# Single replacements in a minibinder against a DUF4924 family protein

The target is a DUF4924 family protein from Bacteroidota.

Target sequence: MLIAEQKRKESISEYIIFMYQTEDLIRAYNFDLGEIYKYVIQHFPVEDNKKTRIRAWYRKVANQMKKESLEKSGHLKELNKLAKELSRFNLELLKSDQSYRKIFDQAKLHINRHAALSNSQVANPIQICLNGIYGLLILRLNGNPADDSIKQGVRAFGDVLSYLSFKYQKRYNGQ

Starting minibinder sequence: NTLKLFQNGDGLSITTAVDKVKKAVKDSGQDTEELLKKESKKNLEKLMKEFDDVIYYINYEKRQ

Predicted starting complex, target first:
């Protein structure tokens, strides 16, 4: 989809979250492109000729998810690769950018607390930030208001991802 | 509260929201395609709004 392609160029973190939502929408409608067209695509605020291209794009994503056995859970290999690229860049930027270190330090306690509470002992700080942002979306969709503690953590995660993604795009997109 | 934030990393909550819409339409006694389309549109509009609100946290240029 043209919007997803543009988000990838502008903000890799925003693209990843958009794709997480896309994966879960496809799961919610059981990979049924007819239902996705009727109940999702038809309601997008876009011209009808663009809805045909969006339907083709959803089919491509759904087919790739099936190839990767992602019908119940998990993320496309493309998205996991991008998150790993961000994680490598995070380590680089922590060594070379004092402003980024300050931003990351403000999130570090929240990241460490979540890692300690995780049964998987998730060690990837950038994936924890991504999960936090997407988790807030899911929490709010289910009618649970985010209290101040949740908002503080998500703001800290957002500060990390926004700065990191801005520097990533500038470095690896040639400008 | 932190634990709740990360419990749904596998995306079951969007499925839950869709299932709630389908159940509410069925329980209304008016299980018609038009009612399901109407209620599904409301659910999608909420999802799109929540997405925009959440993305604001990670948009560097808009946050300045």
């Amino acid at each position: 989809m043209l919007i997803a392609e543009q988000k990838r160029k502008e903000s890799i973190s925003e693209y990843i979250i958009f794709m997480y939502q896309t994966e879960d929408l496809i799961r919610a409608y059981n990979f049924d492109l007819g239902e996705i067209y009727k109940y999702v695509i038809q309601h997008f605020p876009v011209e009808d000729n663009k809805k045909t291209r969006i339907r083709a794009w959803y089919r491509k994503v759904a087919n790739q998810m099936k190839k990767e056995s992602l019908e119940k859970s998990g993320h496309l290999k493309e998205l996991n690769k991008l998150a790993k690229e961000l994680s490598r860049f995070n380590l680089e930027l922590l060594k070379s950018d004092q402003s980024y270190r300050k931003i990351f330090d403000q999130a570090k306690l929240h990241i460490n607390r979540h890692a300690a509470l995780s049964n998987s002992q998730v060690a990837n700080p950038i994936q924890i930030c991504l999960n936090g942002i997407y988790g807030l979306l899911i929490l709010r969709l289910n009618g649970n208001p985010a209290d101040d503690s949740i908002k503080q953590g998500v703001r800290a995660f957002g500060d990390v991802l926004s700065y990191l993604s801005f520097k990533y795009q500038k470095r690896y997109n040639g400008q | 509260n932190t634990l709740k934030l990360f419990q749904n990393g596998d995306g079951l909550s969007i499925t839950t929201a869709v299932d709630k819409v389908k159940k509410a339409v069925k329980d209304s006694g008016q299980d018609t395609e038009e009612l399901l389309k109407k209620e599904s549109k409301k659910n999608l509009e909420k999802l799109m709004k929540e997405f925009d609100d959440v993305i604001y946290y990670i948009n560097y240029e808009k946050r300045q």

All structures and binding outcomes here are computed predictions, untested by experiment.

## V54W

Replacing V54 in the binder's second helix with tryptophan makes predicted binding far weaker. In the parent sequence, the valine rests against a hydrophobic patch formed by target I133, L136 and L137. The mutant cannot be placed reliably on the target, which suggests that the patch has no room for an indole ring. V54 is retained.

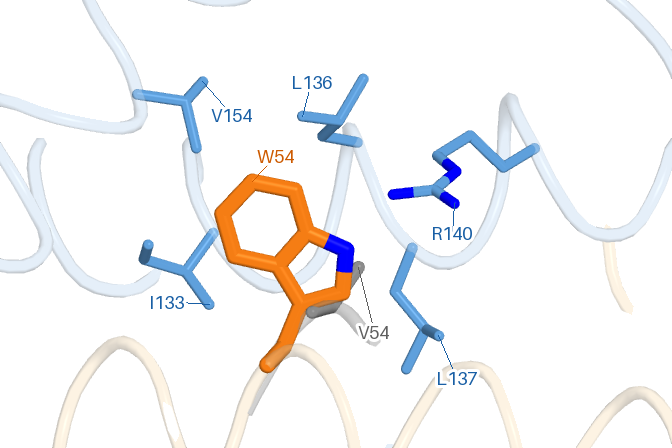
V54W is shown with target I133, L136 and L137, with the old side chain in gray, the new one in orange and target residues in blue. The close-ups each come from a single predicted structure, whose polar contacts are dashed; the discussion ignores those that don't recur across predictions.

## I58R

The I58R mutant comes out far behind in the prediction. One helical turn beyond V54, the binder's isoleucine fits among target S13, E14, I133, G158 and L161, whereas arginine yields no dependable model of the complex. Burying a long, charged side chain here probably costs more than pairing with target E14 could repay. The replacement is dropped.

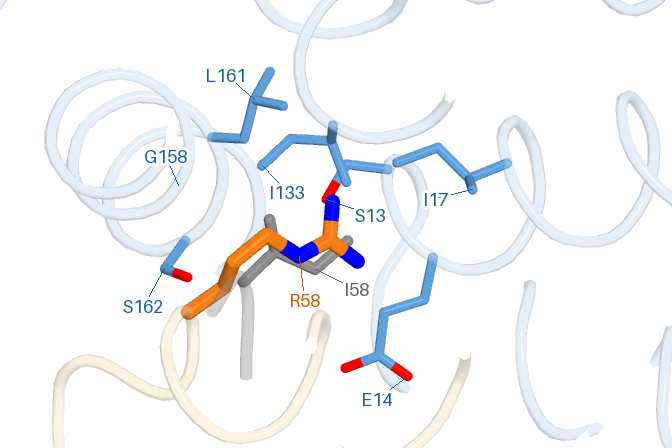
I58R is shown among target S13, E14, I133, G158 and L161.

## N8D

With N8D, predicted affinity is essentially unchanged. Neither asparagine nor aspartate at this binder loop position holds a persistent contact with the target in this comparison, which may be why the added charge matters little. The parent sequence keeps N8.

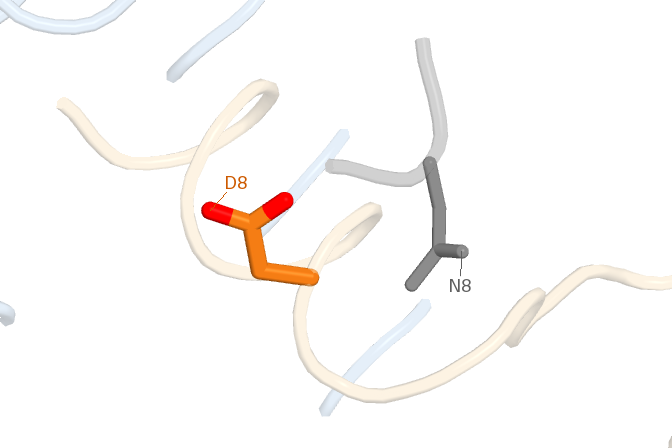
N8D is shown with the old binder laid onto the new pose and no target residue close enough to draw.

## L47V

L47V is predicted to destabilize the complex severely. From the binder's second helix, leucine reaches target Q21, L25, L137 and L141, but the shorter valine touches only Q21 and L141. In the first helix, binder I14 also loses target Q21 and binder A17 loses target L141, which binder E50 now contacts. Leucine's reach appears necessary to fill this largely hydrophobic site, and L47 stays.

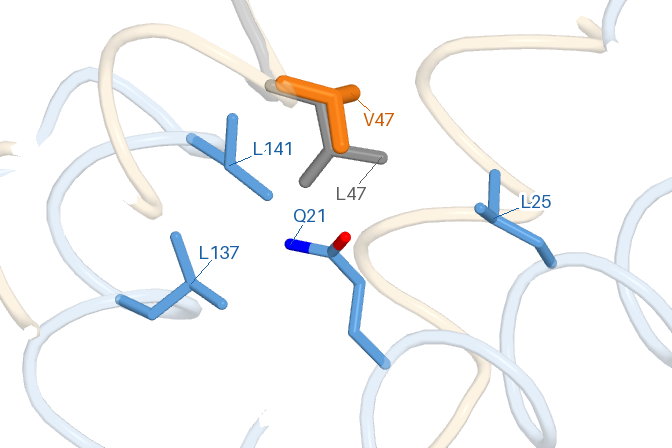
L47V is shown with target Q21, L25, L137 and L141.

## V18A

The V18A mutant underperforms the parent sequence in silico. Alanine, in the binder's first helix, still meets target A28 and Y29, but probably covers them less fully than valine. Elsewhere, binder S40 gains a hydrogen bond to target H43, while binder K46 loses its hydrogen bond to the backbone of target L141. The replacement is not kept.

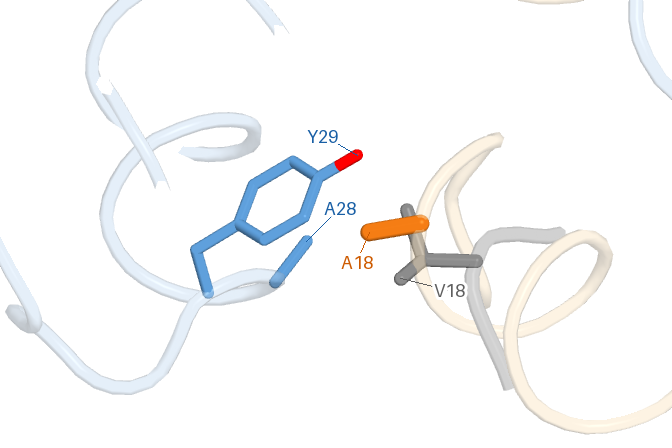
V18A is shown beside target A28 and Y29.

## K22M

Predicted affinity is much lower for K22M. The lysine, in the binder's first helix, forms a salt bridge with target E35, and with methionine no well-defined bound arrangement emerges. Methionine is also long and flexible but is neutral, so the missing charge is the likely cause. K22 remains.

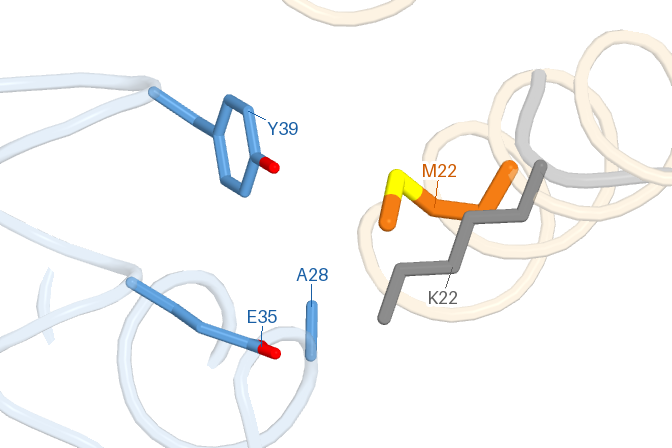
K22M is shown with target A28, E35 and Y39.

## I58W

Tryptophan at binder position 58 gives far weaker predicted binding. It keeps the isoleucine's partners and adds target S162, but binder V54 loses target I133, binder F51 loses target Q21 and binder M48 loses target P45. The large ring may shift the second helix, at a cost that new contacts from binder Y60 and E61 do not offset. Together with I58R, this points to a site sized for a compact hydrophobic residue, and I58 is retained.

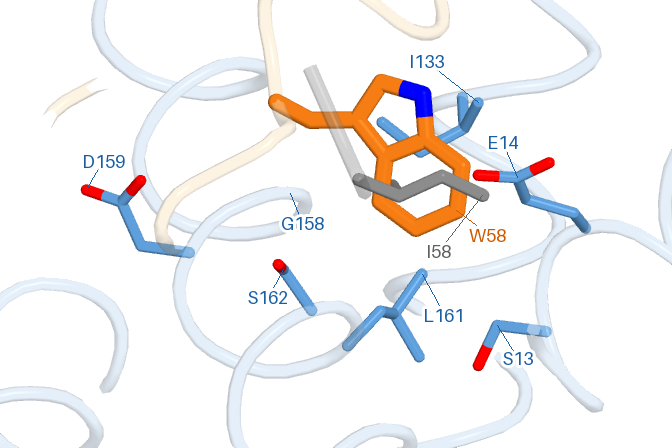
I58W is shown among target S13, E14, I133, G158, L161 and S162.

## L36V

L36V comes out behind in the prediction. Leucine, early in the binder's second helix, lies against target Y39, and valine touches both K38 and Y39. However, target K38 loses its salt bridge with binder E33 and its packing with binder K37, while new contacts appear elsewhere. Valine is β-branched and less suited to helices, so it may disturb how this segment sits. The parent sequence is unchanged.

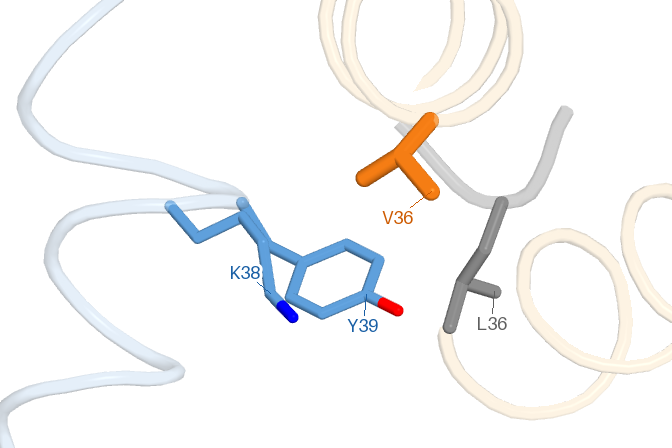
L36V is shown next to target K38 and Y39.

## K41N

The K41N mutant underperforms by a wide margin in silico. The lysine, in the binder's second helix, lies along target H43 without forming a salt bridge, and the asparagine version finds no reliable placement. The loss of lysine's long aliphatic stem and asparagine's low helix propensity may both contribute, although this contact alone hardly explains so large an effect. K41 is kept.

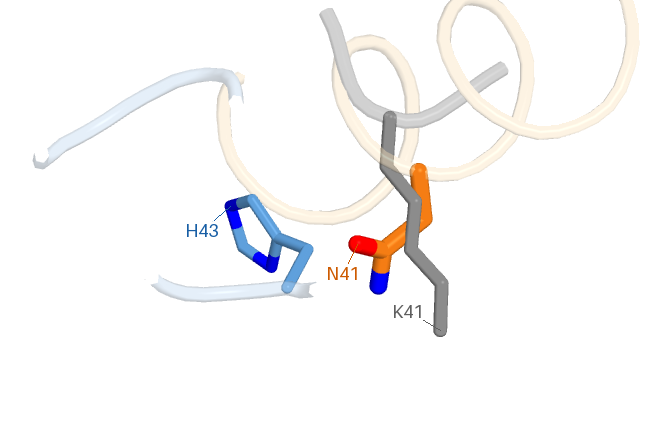
K41N is shown with target H43.

## E50K

Reversing the charge with E50K lowers predicted affinity sharply. The glutamate, in the binder's second helix, rests against target R140 and forms a salt bridge with it, while the mutant's position on the target is uncertain. Lysine presumably turns attraction into repulsion in a region where binder K49 already lies close to the same arginine. The replacement is discarded.

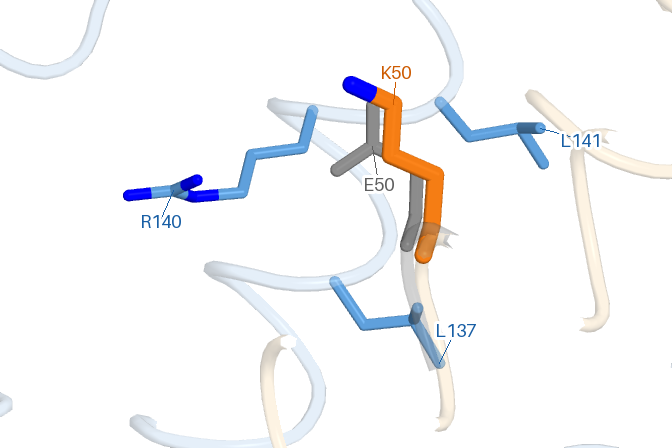
E50K is shown with target L137, R140 and L141.

## E50D

For E50D, predicted binding is weaker than for the parent sequence. Aspartate preserves both the packing and the salt bridge with target R140, but binder K46 loses its hydrogen bond to the backbone of target L141. The penalty is smaller than with lysine, suggesting that charge matters most and that glutamate's extra length allows better local geometry. E50 stays.

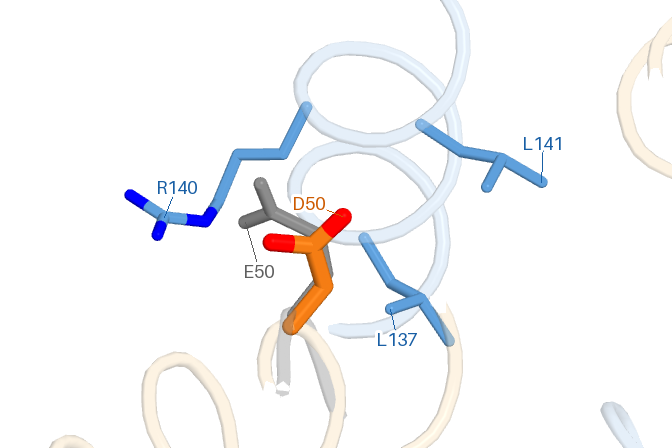
E50D is shown beside target L137, R140 and L141.

## N1M

The N1M mutant is about level with the parent sequence in the prediction. Asparagine at the binder's N-terminus has no lasting target contact, and methionine only grazes target I150. Binder L5 gains target L139 while binder F51 loses target Q21. The terminal side chain seems to contribute little, and the replacement is not carried forward.

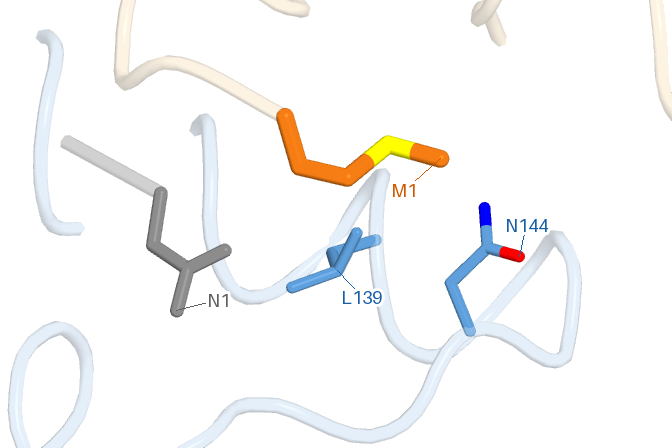
N1M is shown near target L139 and N144, with the old binder laid onto the new pose.

## E61Y

E61Y is predicted to stabilize the complex. Near the end of the binder's second helix, glutamate only brushes target F166, whereas tyrosine settles against target I103, S162, Y163 and F166 and makes a backbone hydrogen bond with S162. An aromatic ring probably suits this largely nonpolar, aromatic surface better than a carboxylate does.

Neighboring binder residues also engage: N59 hydrogen bonds to target E14, Y60 makes a backbone hydrogen bond with target S162, and K62 forms a salt bridge with target E10. These gains appear to outweigh the losses, which include the salt bridge between binder E50 and target R140. This mutant becomes the parent sequence.

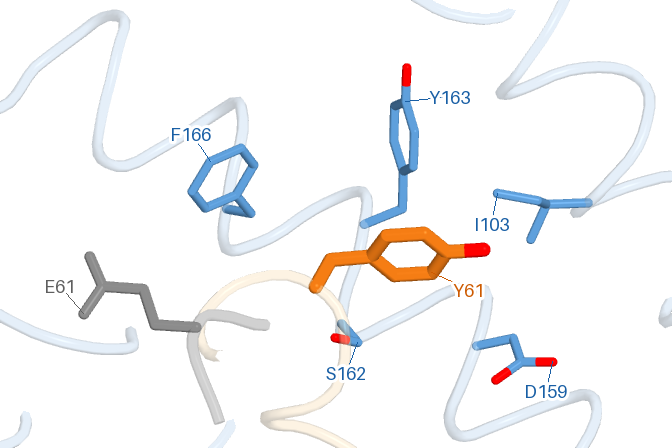
E61Y is shown with target I103, S162, Y163 and F166, with the old binder laid onto the new pose.

## S40L

Added to E61Y, the S40L replacement gives higher predicted affinity. Serine and leucine at this position in the binder's second helix both contact target Y39, but leucine offers the ring more nonpolar surface and favors a helix more strongly, and either property could account for the gain. Binder L47 also regains target L137, while binder T2, L3 and E33 lose some packing. The mutant carrying both replacements becomes the parent sequence.

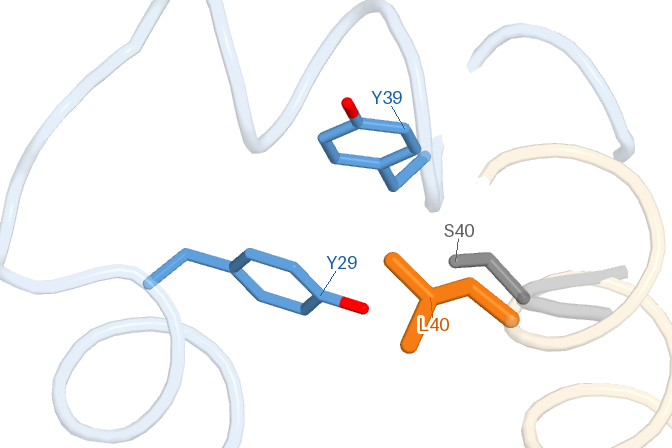
S40L is shown beside target Y29 and Y39.

## L44R

With L44R, the binder falls far behind the new parent sequence in the prediction. Leucine in the second helix contacts target V40 and H43, and arginine retains only V40. More distant hydrogen bonds also disappear, from binder T16 to target N142 and from binder N59 to target S11 and E14. A charge in this mostly nonpolar site plausibly unsettles the wider interface, and L44 is retained.

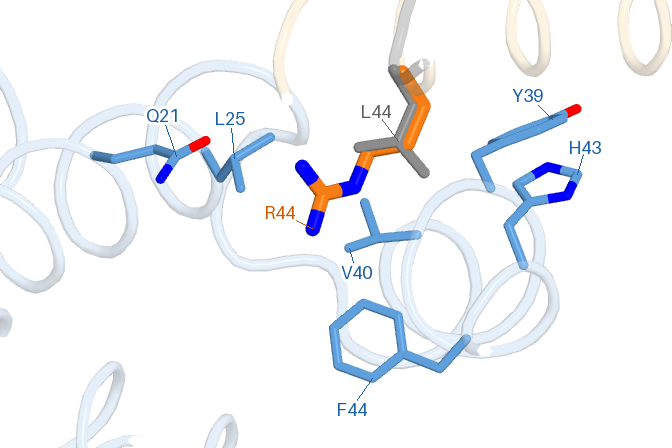
L44R is shown among target L25, Y39, V40, H43 and F44.

## I55A

I55A leaves predicted binding about the same. Isoleucine in the binder's second helix touches target E14 and I17, while alanine reaches only E14. Binder F51 picks up target E14, and binder V54 loses target L136. The bulk at position 55 seems dispensable, but removing it brings no clear benefit, so the parent sequence keeps I55.

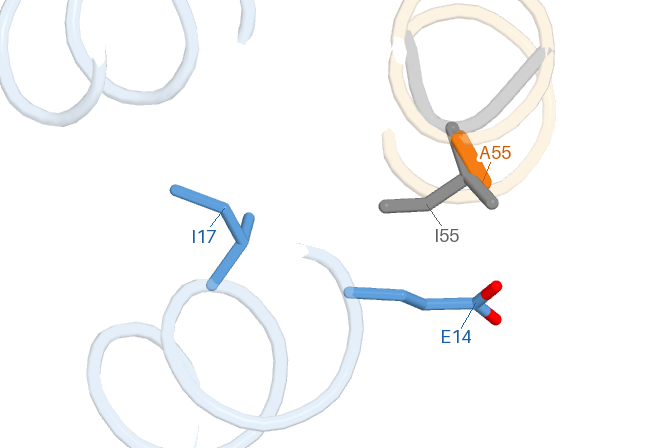
I55A is shown with target E14 and I17.

## S40L with E61Y

The best design overall carries S40L and E61Y, and it far outperforms the starting sequence in silico, with a confidently modelled interface.

Final sequence: NTLKLFQNGDGLSITTAVDKVKKAVKDSGQDTEELLKKELKKNLEKLMKEFDDVIYYINYYKRQ

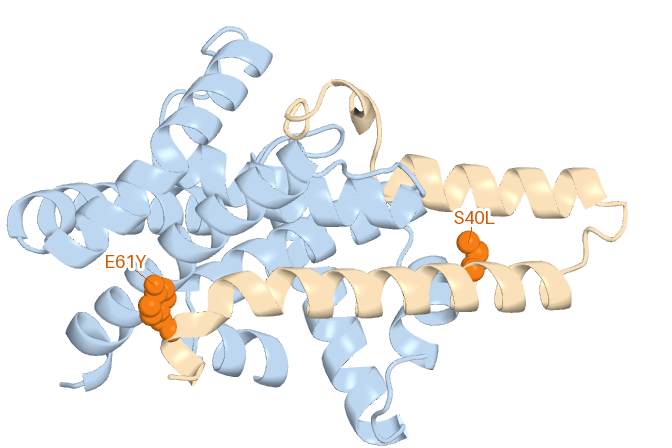
The whole final complex is shown with the target in pale blue, the binder in pale orange and the S40L and E61Y side chains as orange spheres.

The predictions favor a closely fitted hydrophobic face along the binder's second helix. It has leucines at positions 36 and 40 against target Y39, at 44 against target V40 and H43, and at 47 reaching target L25, L137 and L141. Compact, branched V54 and I58 suit the surface around target I133, and tyrosine at 61 covers target I103, Y163 and F166. On the first helix, valine at 18 is preferred to alanine against target A28 and Y29. Binder I14 and F51 also pack broadly in the model, although neither is tested by replacement.

Among polar residues, the predictions favor long side chains: binder K22 opposite target E35, binder E50 opposite target R140, and binder K41 along target H43. Binder positions 1, 8 and 55 tolerate the replacements tried. For strong predicted binding, the changes to avoid are tryptophan at 54 or 58, arginine at 44 or 58, shorter side chains at 18, 36, 41, 47 or 50, and removal of the charge at 22 or its reversal at 50.